Nanobody design against a Sphingomonas RelE/ParE family toxin

The starting design is a 122-residue nanobody that sits across the helices of its target and reaches over to a neighboring strand. The target is a RelE/ParE family toxin from a Sphingomonas type II toxin-antitoxin system, possibly just one domain of it. All structures and outcomes here are a prediction model's reading of the interface, and none is a laboratory measurement.

Target sequence: MAQLEDIYDYTFRRWGVKQADTYSDSLLDAIERIAARQVPWRAVAADIGVDGYFCRSGAHFIYWRVSDGTVRVVAILHQQMHQLDRVRQAFADEP

Starting nanobody: EVQLQASGGGLVQAGGSLRLSCAASGSVIRYNIIAWYRQSPGKERELVAKSLESFARYADSVKGRFTISNDAAKNTVDLQMNSLKPEDTAVYYCNATLLTLPPNGGPPENVWGQGTQVTVSS

This is the structural model for those sequences.
Amino acid sequence: MAQLEDIYDYTFRRWGVKQADTYSDSLLDAIERIAARQVPWRAVAADIGVDGYFCRSGAHFIYWRVSDGTVRVVAILHQQMHQLDRVRQAFADEP
Amino acid sequence: EVQLQASGGGLVQAGGSLRLSCAASGSVIRYNIIAWYRQSPGKERELVAKSLESFARYADSVKGRFTISNDAAKNTVDLQMNSLKPEDTAVYYCNATLLTLPPNGGPPENVWGQGTQVTVSS
Repeated sequence: MAQLEDIYDYTFRRWGVKQADTYSDSLLDAIERIAARQVPWRAVAADIGVDGYFCRSGAHFIYWRVSDGTVRVVAILHQQMHQLDRVRQAFADEP
Repeated sequence: EVQLQASGGGLVQAGGSLRLSCAASGSVIRYNIIAWYRQSPGKERELVAKSLESFARYADSVKGRFTISNDAAKNTVDLQMNSLKPEDTAVYYCNATLLTLPPNGGPPENVWGQGTQVTVSS
């Protein structure tokens, strides 16, 4: 989850510790809601060629797959970096 | 079946250190959200630290003094507590929010360990 640390550091540098804490907590809450099926599970488009799901949380998209019945977050990508190649790479790098 | 066991509590003087450990059955630590909570007499249980893999968040009252760390190989999560104060006296509990989907749907399971008493004397 190096992406959560990167998002925290960026948010901290730009808006300070209070915003970094609040936003990072909201991303963790979103991961809990994903596992609780409390957000829509949108399938990643078939033309990307991966078996995974995504949803939006704030300025980011959270991507995950289900492995052995467990939600495994594979990427948290900023909405401006929500591109086919970046999504495909994130799923390829995740075991 | 997931089980958690907290240990490492005890009596320590103010300014001292303790290391709590939460041992889990199965491969719980690596894939789930793990947290430490504490409860003082007459107060509600409060979050102390929360982690997902290497990412961690802390309550303001413990920042800079407490560090959470995961050992996926040992399937443990530790809480290193430094510069302890009498206000840190509480029963400490570990918790797991399981990201494992139940077969029939439904909400994620929350698993609580038995607490371990930490007493900080002045």

Numbering runs sequentially along each chain, without an antibody scheme. In the nanobody's CDR2, Leu52 and Phe55 rest on a helical surface that includes the target's Met1, Leu4, Tyr8 and Leu28, while Lys50 and Arg57 pair with acidic residues among the target's Asp21, Asp25 and Glu32. In CDR3, Leu99 and Leu101 lie against a patch formed by the target's Ile31, Ala35, Trp41, Val66 and Val71, and their backbones hydrogen-bond to those of its Val71 and Gly69. CDR1 sets Tyr31 against the target's Arg72 and Ile33 against its Glu32.

Each step makes one or more swaps in the parent, meaning the best nanobody so far, and is compared with it.

Step 1. Leu101 to Val, in CDR3, ranks better. Leucine touches the target's Ala35, Trp41, Val66 and Val71, whereas valine settles against Arg37 and Trp41 and keeps the backbone hydrogen bond to Gly69. A shorter, beta-branched side chain may suit this stretch of backbone pairing. The contacts alone do not explain the gain, since several disappear, including the salt bridge from the binder's Lys50 to the target's Glu32. Val101 is carried forward.

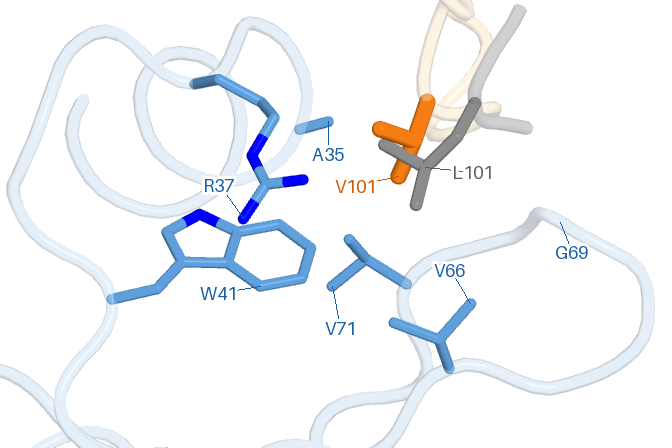
Leu101 to Val near the target's Arg37, Trp41 and Val66, with the old side chain in gray, the new one in orange and target residues in blue. The close-ups each come from a single predicted structure, whose polar contacts are dashed; the discussion ignores those that don't recur across predictions.

Step 2. With Leu52 to Val, in CDR2, the modelled interaction gets much weaker. Valine still touches the target's Leu28, as leucine does, and also meets Met1, so no lost contact at this position accounts for the drop. It may be too short, or branch too near the backbone, to fill the space well. The parent keeps Leu52.

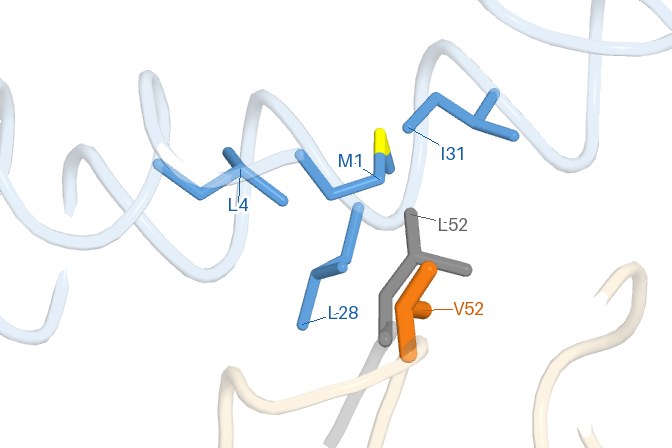
Leu52 to Val, with the target's Met1, Leu4, Leu28 and Ile31.

Step 3. Pro102 to Thr, in CDR3, is predicted to be helpful. Proline only grazes the target's Ala35. Threonine makes a backbone-to-backbone hydrogen bond with that residue and also bonds to the backbone of Ala36, at the end of a helix. Proline has no amide hydrogen to donate, so replacing it probably lets the loop engage the carbonyls exposed there. Elsewhere, the binder's Lys50 gains a salt bridge to the target's Asp25. Thr102 joins the parent.

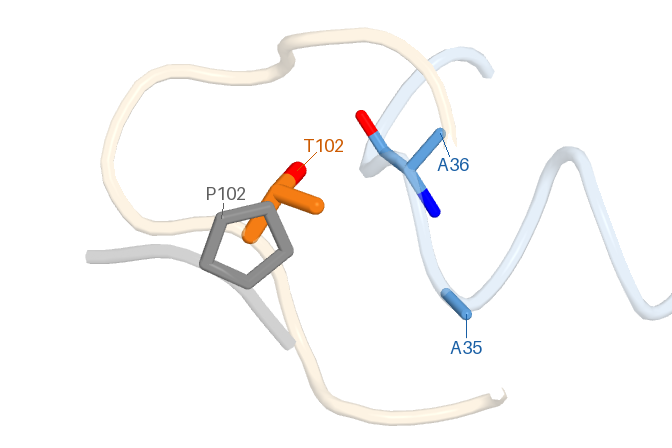
Pro102 to Thr beside the target's Ala35 and Ala36.

Step 4. Thr97 to Val, in CDR3, is predicted to be harmless, though no improvement. The two side chains are nearly the same shape and both rest against the target's Glu32, which suggests that the hydroxyl contributes little. Thr97 stays.

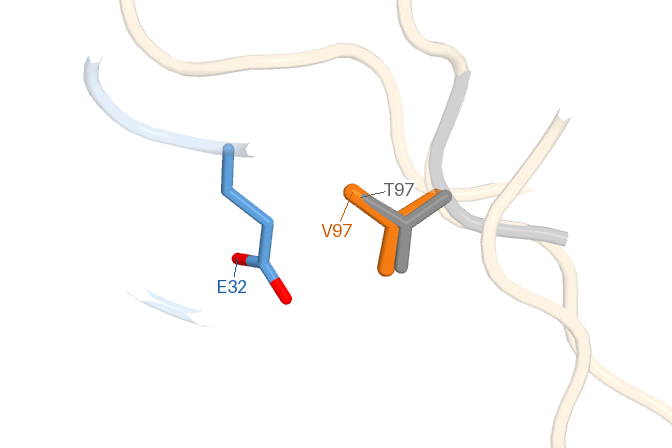
Thr97 to Val next to the target's Glu32.

Step 5. Pro108 to Glu, in CDR3, is expected to reduce affinity. Proline lies against the target's Glu32 and Ala36. Glutamate loses the Ala36 contact and puts a negative charge close to Glu32, and the binder's Thr102 gives up its hydrogen bond to the Ala36 backbone. Repulsion is a likely contributor, perhaps along with the loss of proline's stiffness. The swap is dropped.

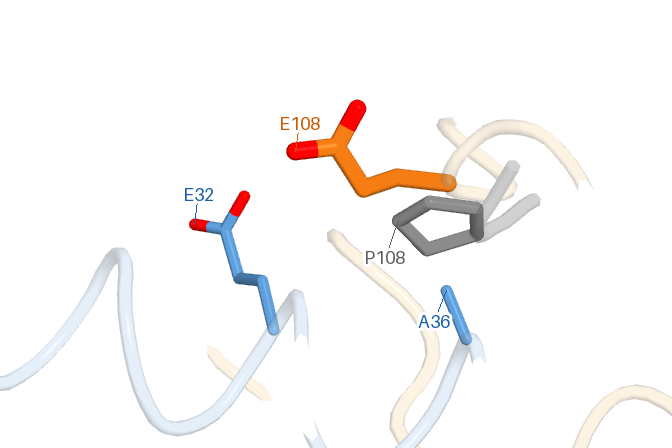
Pro108 to Glu, with the target's Glu32 and Ala36.

Step 6. Tyr31 to Ser in CDR1, Arg57 to Val in CDR2 and Val101 to Leu in CDR3 together rank far worse. Serine gives up tyrosine's hydrogen bond and packing with the target's Arg72. Val57 still meets the target's Tyr8 but cannot form arginine's salt bridges to Asp21 and Asp25. Leu101 reverses step 1, and the binder's Thr102 loses its bonds to the helix end. Any of these could contribute, and the cost cannot be divided among them. None of the swaps is kept.

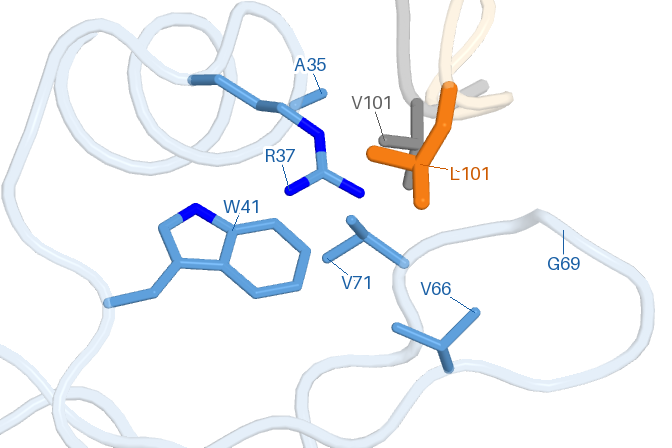
Val101 to Leu among the target's Ala35, Trp41, Val66 and Val71.

Step 7. Phe55 to Tyr, in CDR2, ranks worse. The ring keeps its contacts with the target's Leu4, Glu5, Tyr8 and Ser24, reaches Leu28 and adds a hydrogen bond to Ser24. However, the binder's Lys50 loses its salt bridge to the target's Asp25. The new bond may not repay the cost of fitting a hydroxyl into a snug, largely nonpolar site. Phe55 remains.

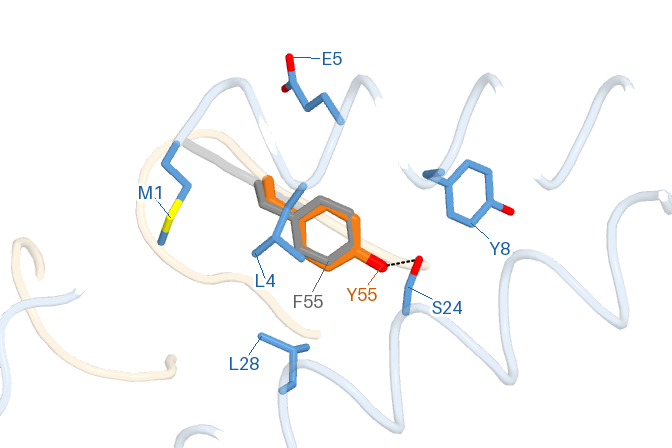
Phe55 to Tyr, with the target's Leu4, Glu5, Tyr8, Ser24 and Leu28.

Step 8. After Val101 to Gln, the modelled interaction gets weaker. Glutamine holds on to the target's Trp41, Val66 and Gly69 backbone, and trades packing on Arg37 for a hydrogen bond to it. As leucine also trails valine, the site seems to prefer a compact side chain, and burying a polar amide may carry its own cost. The parent retains Val101.

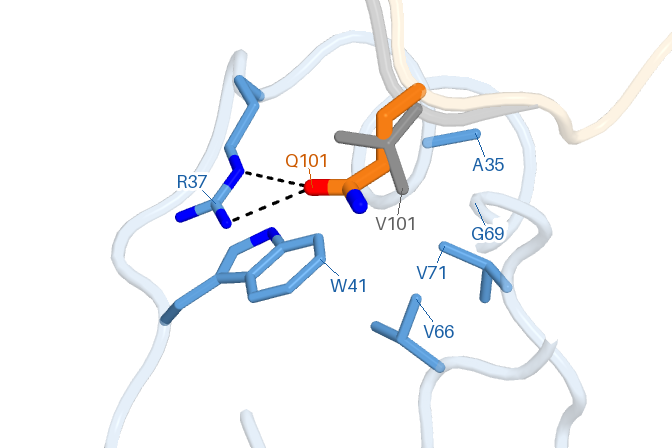
Val101 to Gln near the target's Arg37, Trp41, Val66 and Gly69.

Step 9. Phe55 to Asp is predicted to be very harmful. Aspartate leaves the target's Tyr8 and Ser24, touching Ala2 and Leu4 and bonding to the backbone of Gln3. Its charge ends up near the target's Glu5, and the binder's Arg57 stops packing against the target's Asp21. Removing the ring and adding repulsion plausibly explain why this costs more than tyrosine does. It is discarded.

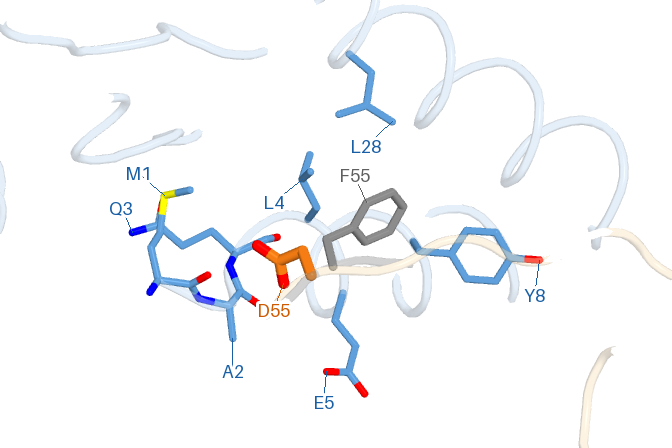
Phe55 to Asp, with the target's Ala2, Gln3, Leu4, Glu5 and Tyr8.

Step 10. Gly105 to Phe, in CDR3, leaves the ranking about where it was. Glycine just brushes the target's Ala36 and Arg37, and the new ring leans on Arg37. This contact at the rim is probably too exposed to add much, so the parent keeps Gly105.

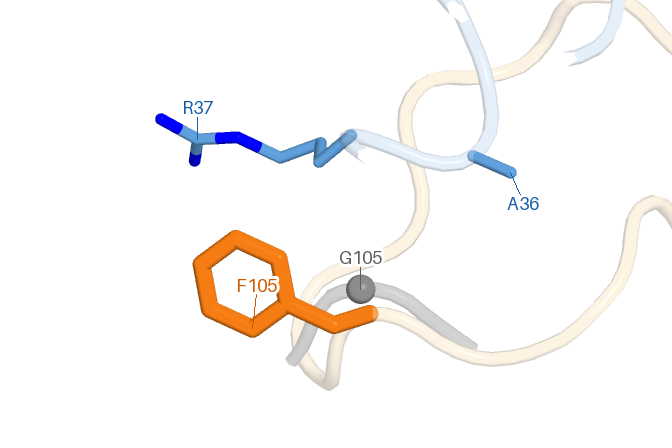
Gly105 to Phe beside the target's Ala36 and Arg37.

Step 11. Glu53 to Trp and Phe55 to Trp in CDR2, with Thr100 to Tyr in CDR3, are expected to reduce affinity sharply. Trp53 extends beyond the target's Met1 to Leu4, Val73 and Ile76. Trp55 gains the target's Leu28 but loses Glu5, and Tyr100 rests on its Thr70, which threonine hardly reaches. Meanwhile the binder's Leu52, Arg57 and Lys63 lose their packing on the target's Leu28, Tyr8 and Val17, respectively. The large rings may crowd their neighbors out of place, though no single swap can be blamed. The parent is unchanged.

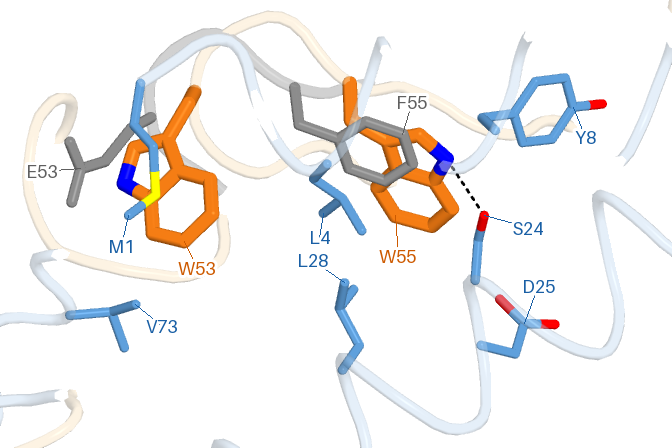
Phe55 to Trp and Glu53 to Trp, with the target's Met1, Leu4, Tyr8, Leu28 and Val73.

Step 12. Leu52 to Lys makes no clear difference to the modelled interaction. Leucine now touches the target's Met1 and Leu28, while lysine lies along Leu28 and Ile31. Its hydrocarbon stem can apparently stand in for leucine. Together with the valine result, this suggests that reach matters more here than being wholly nonpolar. Leu52 is retained.

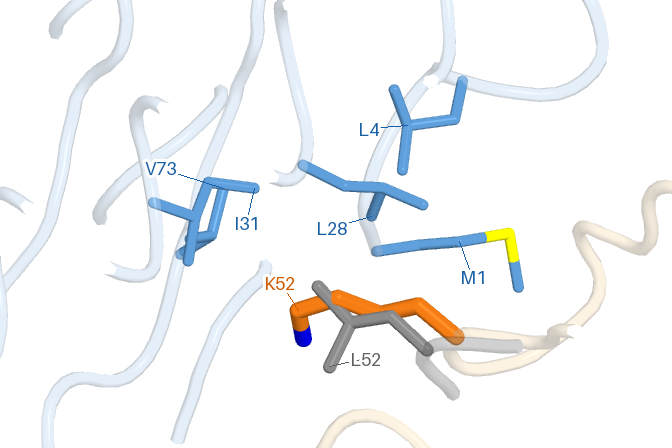
Leu52 to Lys, with the target's Met1, Leu28 and Ile31.

Step 13. Arg57 to Phe in CDR2, plus Gly106 to Ala and Pro108 to Arg in CDR3, ranks worse. Phe57 touches the target's Asp21 but forfeits the salt bridges to Asp21 and Asp25 and the packing on Tyr8. Ala106 makes no lasting contact, and Arg108 meets the target's Ala35 and bonds to its backbone, in place of proline's contacts with Glu32 and Ala36. As in step 6, losing Arg57 is a plausible cause but is not tested alone. These swaps are set aside.

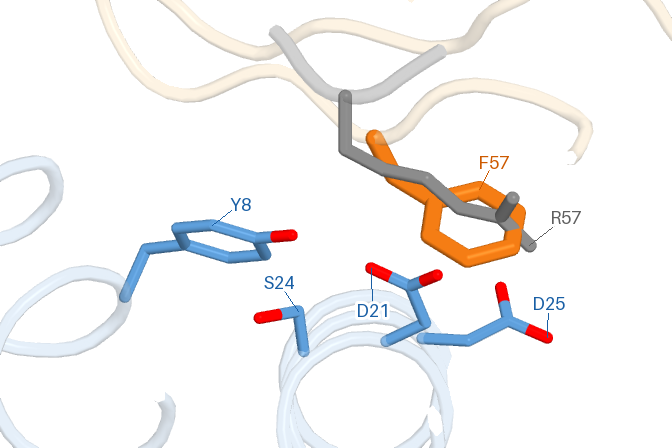
Arg57 to Phe near the target's Tyr8, Asp21, Ser24 and Asp25.

Step 14. Leu99 to Tyr, in CDR3, ranks far worse. Leucine nestles against the target's Ile31 and Ala35 while its backbone pairs with the target's Val71. With tyrosine, the model cannot place the nanobody reliably, so there are no new contacts to interpret. The ring may simply not fit between helix and strand. Leu99 stays.

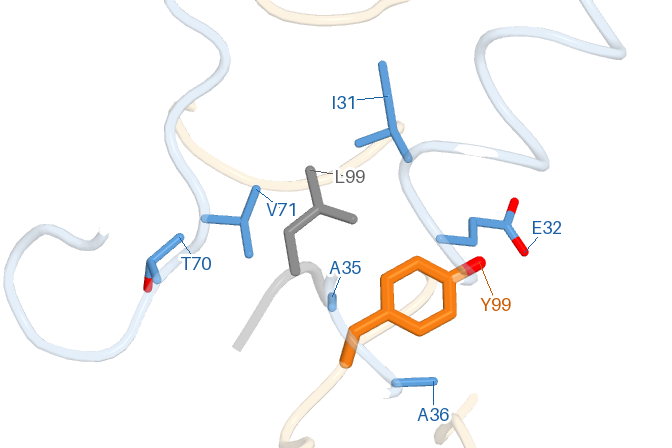
Leu99 to Tyr, with the variant overlaid on the parent's pose near the target's Ile31, Ala35 and Val71.

Step 15. With Tyr31 to Arg in CDR1, and Val101 to Pro and Gly106 to Ser in CDR3, the modelled interaction gets much weaker. Arg31 replaces a hydrogen bond to the target's Arg72 with a nearby like charge. Pro101 touches the target's Trp41 and Val71 but, lacking an amide hydrogen, loses the backbone bond to Gly69. Ser106 remains peripheral, like the glycine. The first two swaps both look costly, though their shares are unknown. Nothing is carried forward.

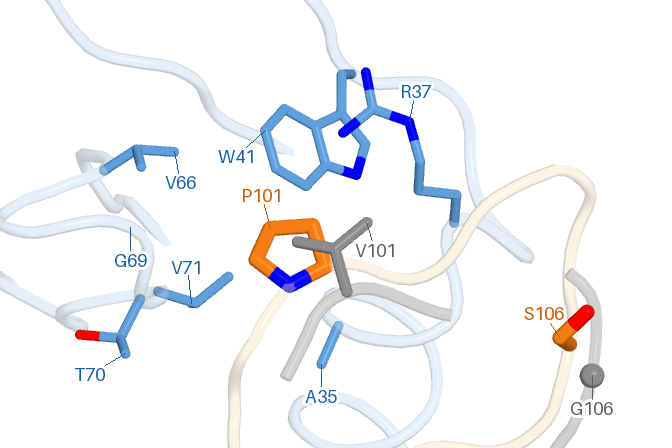
Val101 to Pro and Gly106 to Ser, with the target's Arg37, Trp41, Gly69 and Val71.

Step 16. Leu99 to Val is predicted to be severely harmful, and again no dependable binding position emerges. Valine may fall short of the target's Ile31 and Ala35, which leucine reaches. With both a larger and a smaller residue faring badly, the site appears to demand a close match in shape. The parent holds on to Leu99.

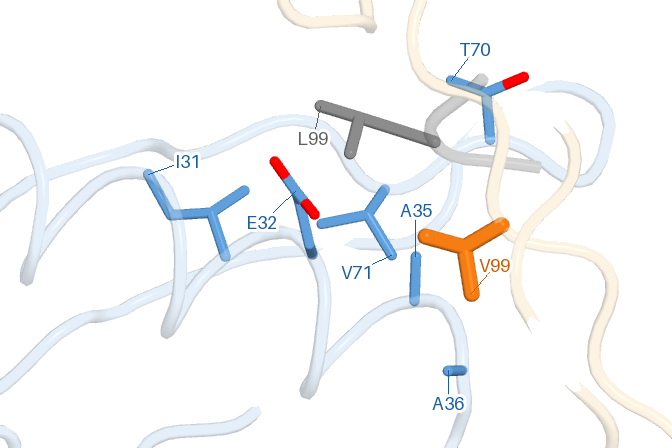
Leu99 to Val, with the variant superimposed on the parent's pose beside the target's Ile31, Ala35 and Val71.

Step 17. Tyr58 to Ser, in CDR2, ranks about the same. Either residue makes only glancing contact with the target's Asp21, so the ring seems to do little at the interface. A few contacts shift elsewhere without net effect, and Tyr58 remains.

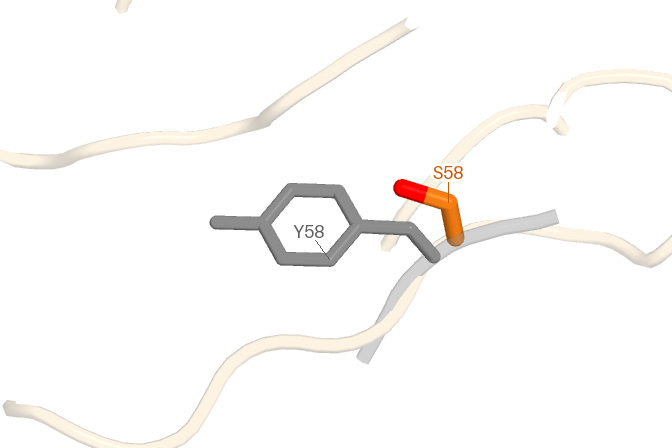
Tyr58 to Ser, with no target residue near enough to be drawn.

Step 18. Lys50 to Arg in CDR2, with Leu99 to Ile and Pro107 to Phe in CDR3, is expected to reduce affinity greatly. Arg50 extends lysine's pairing with the target's Asp25 to Asp29 and Glu32. Ile99, however, loses the target's Ile31 and the backbone bond to Val71, and moves toward Arg37 and Trp41. Phe107 finds no stable partner, and the nanobody shifts on the target. Steps 14 and 16 make position 99 the main suspect, without proving it. The combination is dropped.

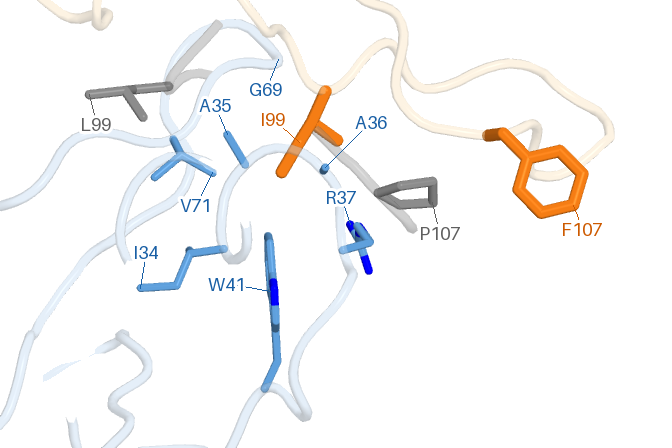
Leu99 to Ile and Pro107 to Phe, with the old binder overlaid on the new pose near the target's Ala35, Arg37, Trp41 and Val71.

Step 19. Lys50 to Arg and Tyr58 to Phe in CDR2, with Thr102 to Asn in CDR3, are expected to enhance affinity. Arg50 keeps the contact with the target's Leu28 and spreads its charge across Asp25, Asp29 and Glu32, where lysine reaches only Asp25. Phe58 stays marginal. Asn102 preserves the backbone bond to the target's Ala35 but loses the bond to Ala36. The wider salt-bridge network is an appealing explanation, but Arg50 is never tested alone, so the gain belongs to the set. All three swaps are kept.

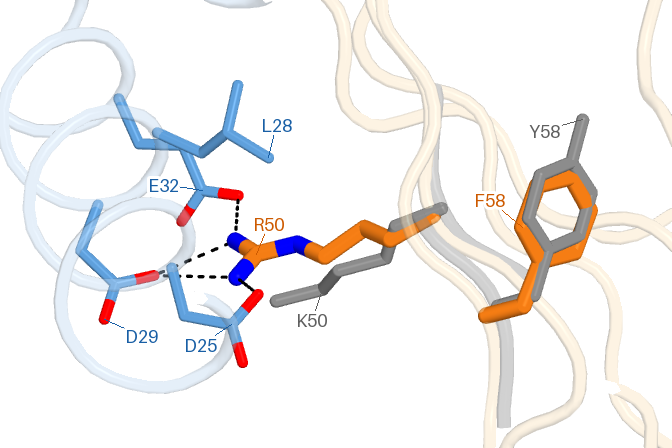
Lys50 to Arg and Tyr58 to Phe, with the target's Asp25, Leu28, Asp29 and Glu32.

The design from step 19 is the best overall. It ranks far better than the start and has a confidently predicted interface, with Arg50, Phe58, Val101 and Asn102 as its only differences.

Final nanobody: EVQLQASGGGLVQAGGSLRLSCAASGSVIRYNIIAWYRQSPGKERELVARSLESFARFADSVKGRFTISNDAAKNTVDLQMNSLKPEDTAVYYCNATLLTVNPNGGPPENVWGQGTQVTVSS

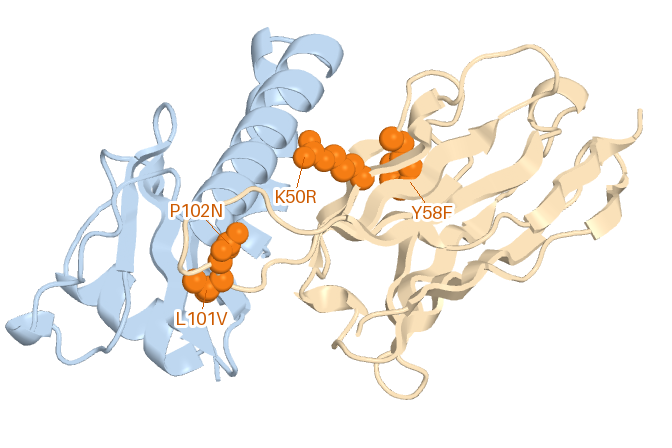
The final complex, with the target in pale blue, the binder in pale orange and the side chains that differ from the start as orange spheres.

Against this target, the predictions favor closely fitted nonpolar side chains. The binder needs leucine at 99 against the target's Ile31 and Ala35, and phenylalanine at 55 against its Leu4 and Tyr8. Compact valine does best at 101, beside the target's Trp41, and position 52 needs a side chain with the reach of leucine or lysine over the target's Leu28. They also favor a CDR3 backbone free to bond with the target's Val71, Gly69 and Ala35, which argues against proline at 101 or 102.

Along the target's acidic stripe of Asp21, Asp25, Asp29 and Glu32, the best model places arginines at binder positions 50 and 57, and it keeps Tyr31 against the target's Arg72, although the evidence for these comes from combined swaps. Binder positions 58, 97 and 105 tolerate the changes tried without benefit. The predictions argue against acidic residues near the target's Glu5 or Glu32, probably against a positive charge facing its Arg72, and against adding bulk or hydrogen bonds at the expense of a good fit.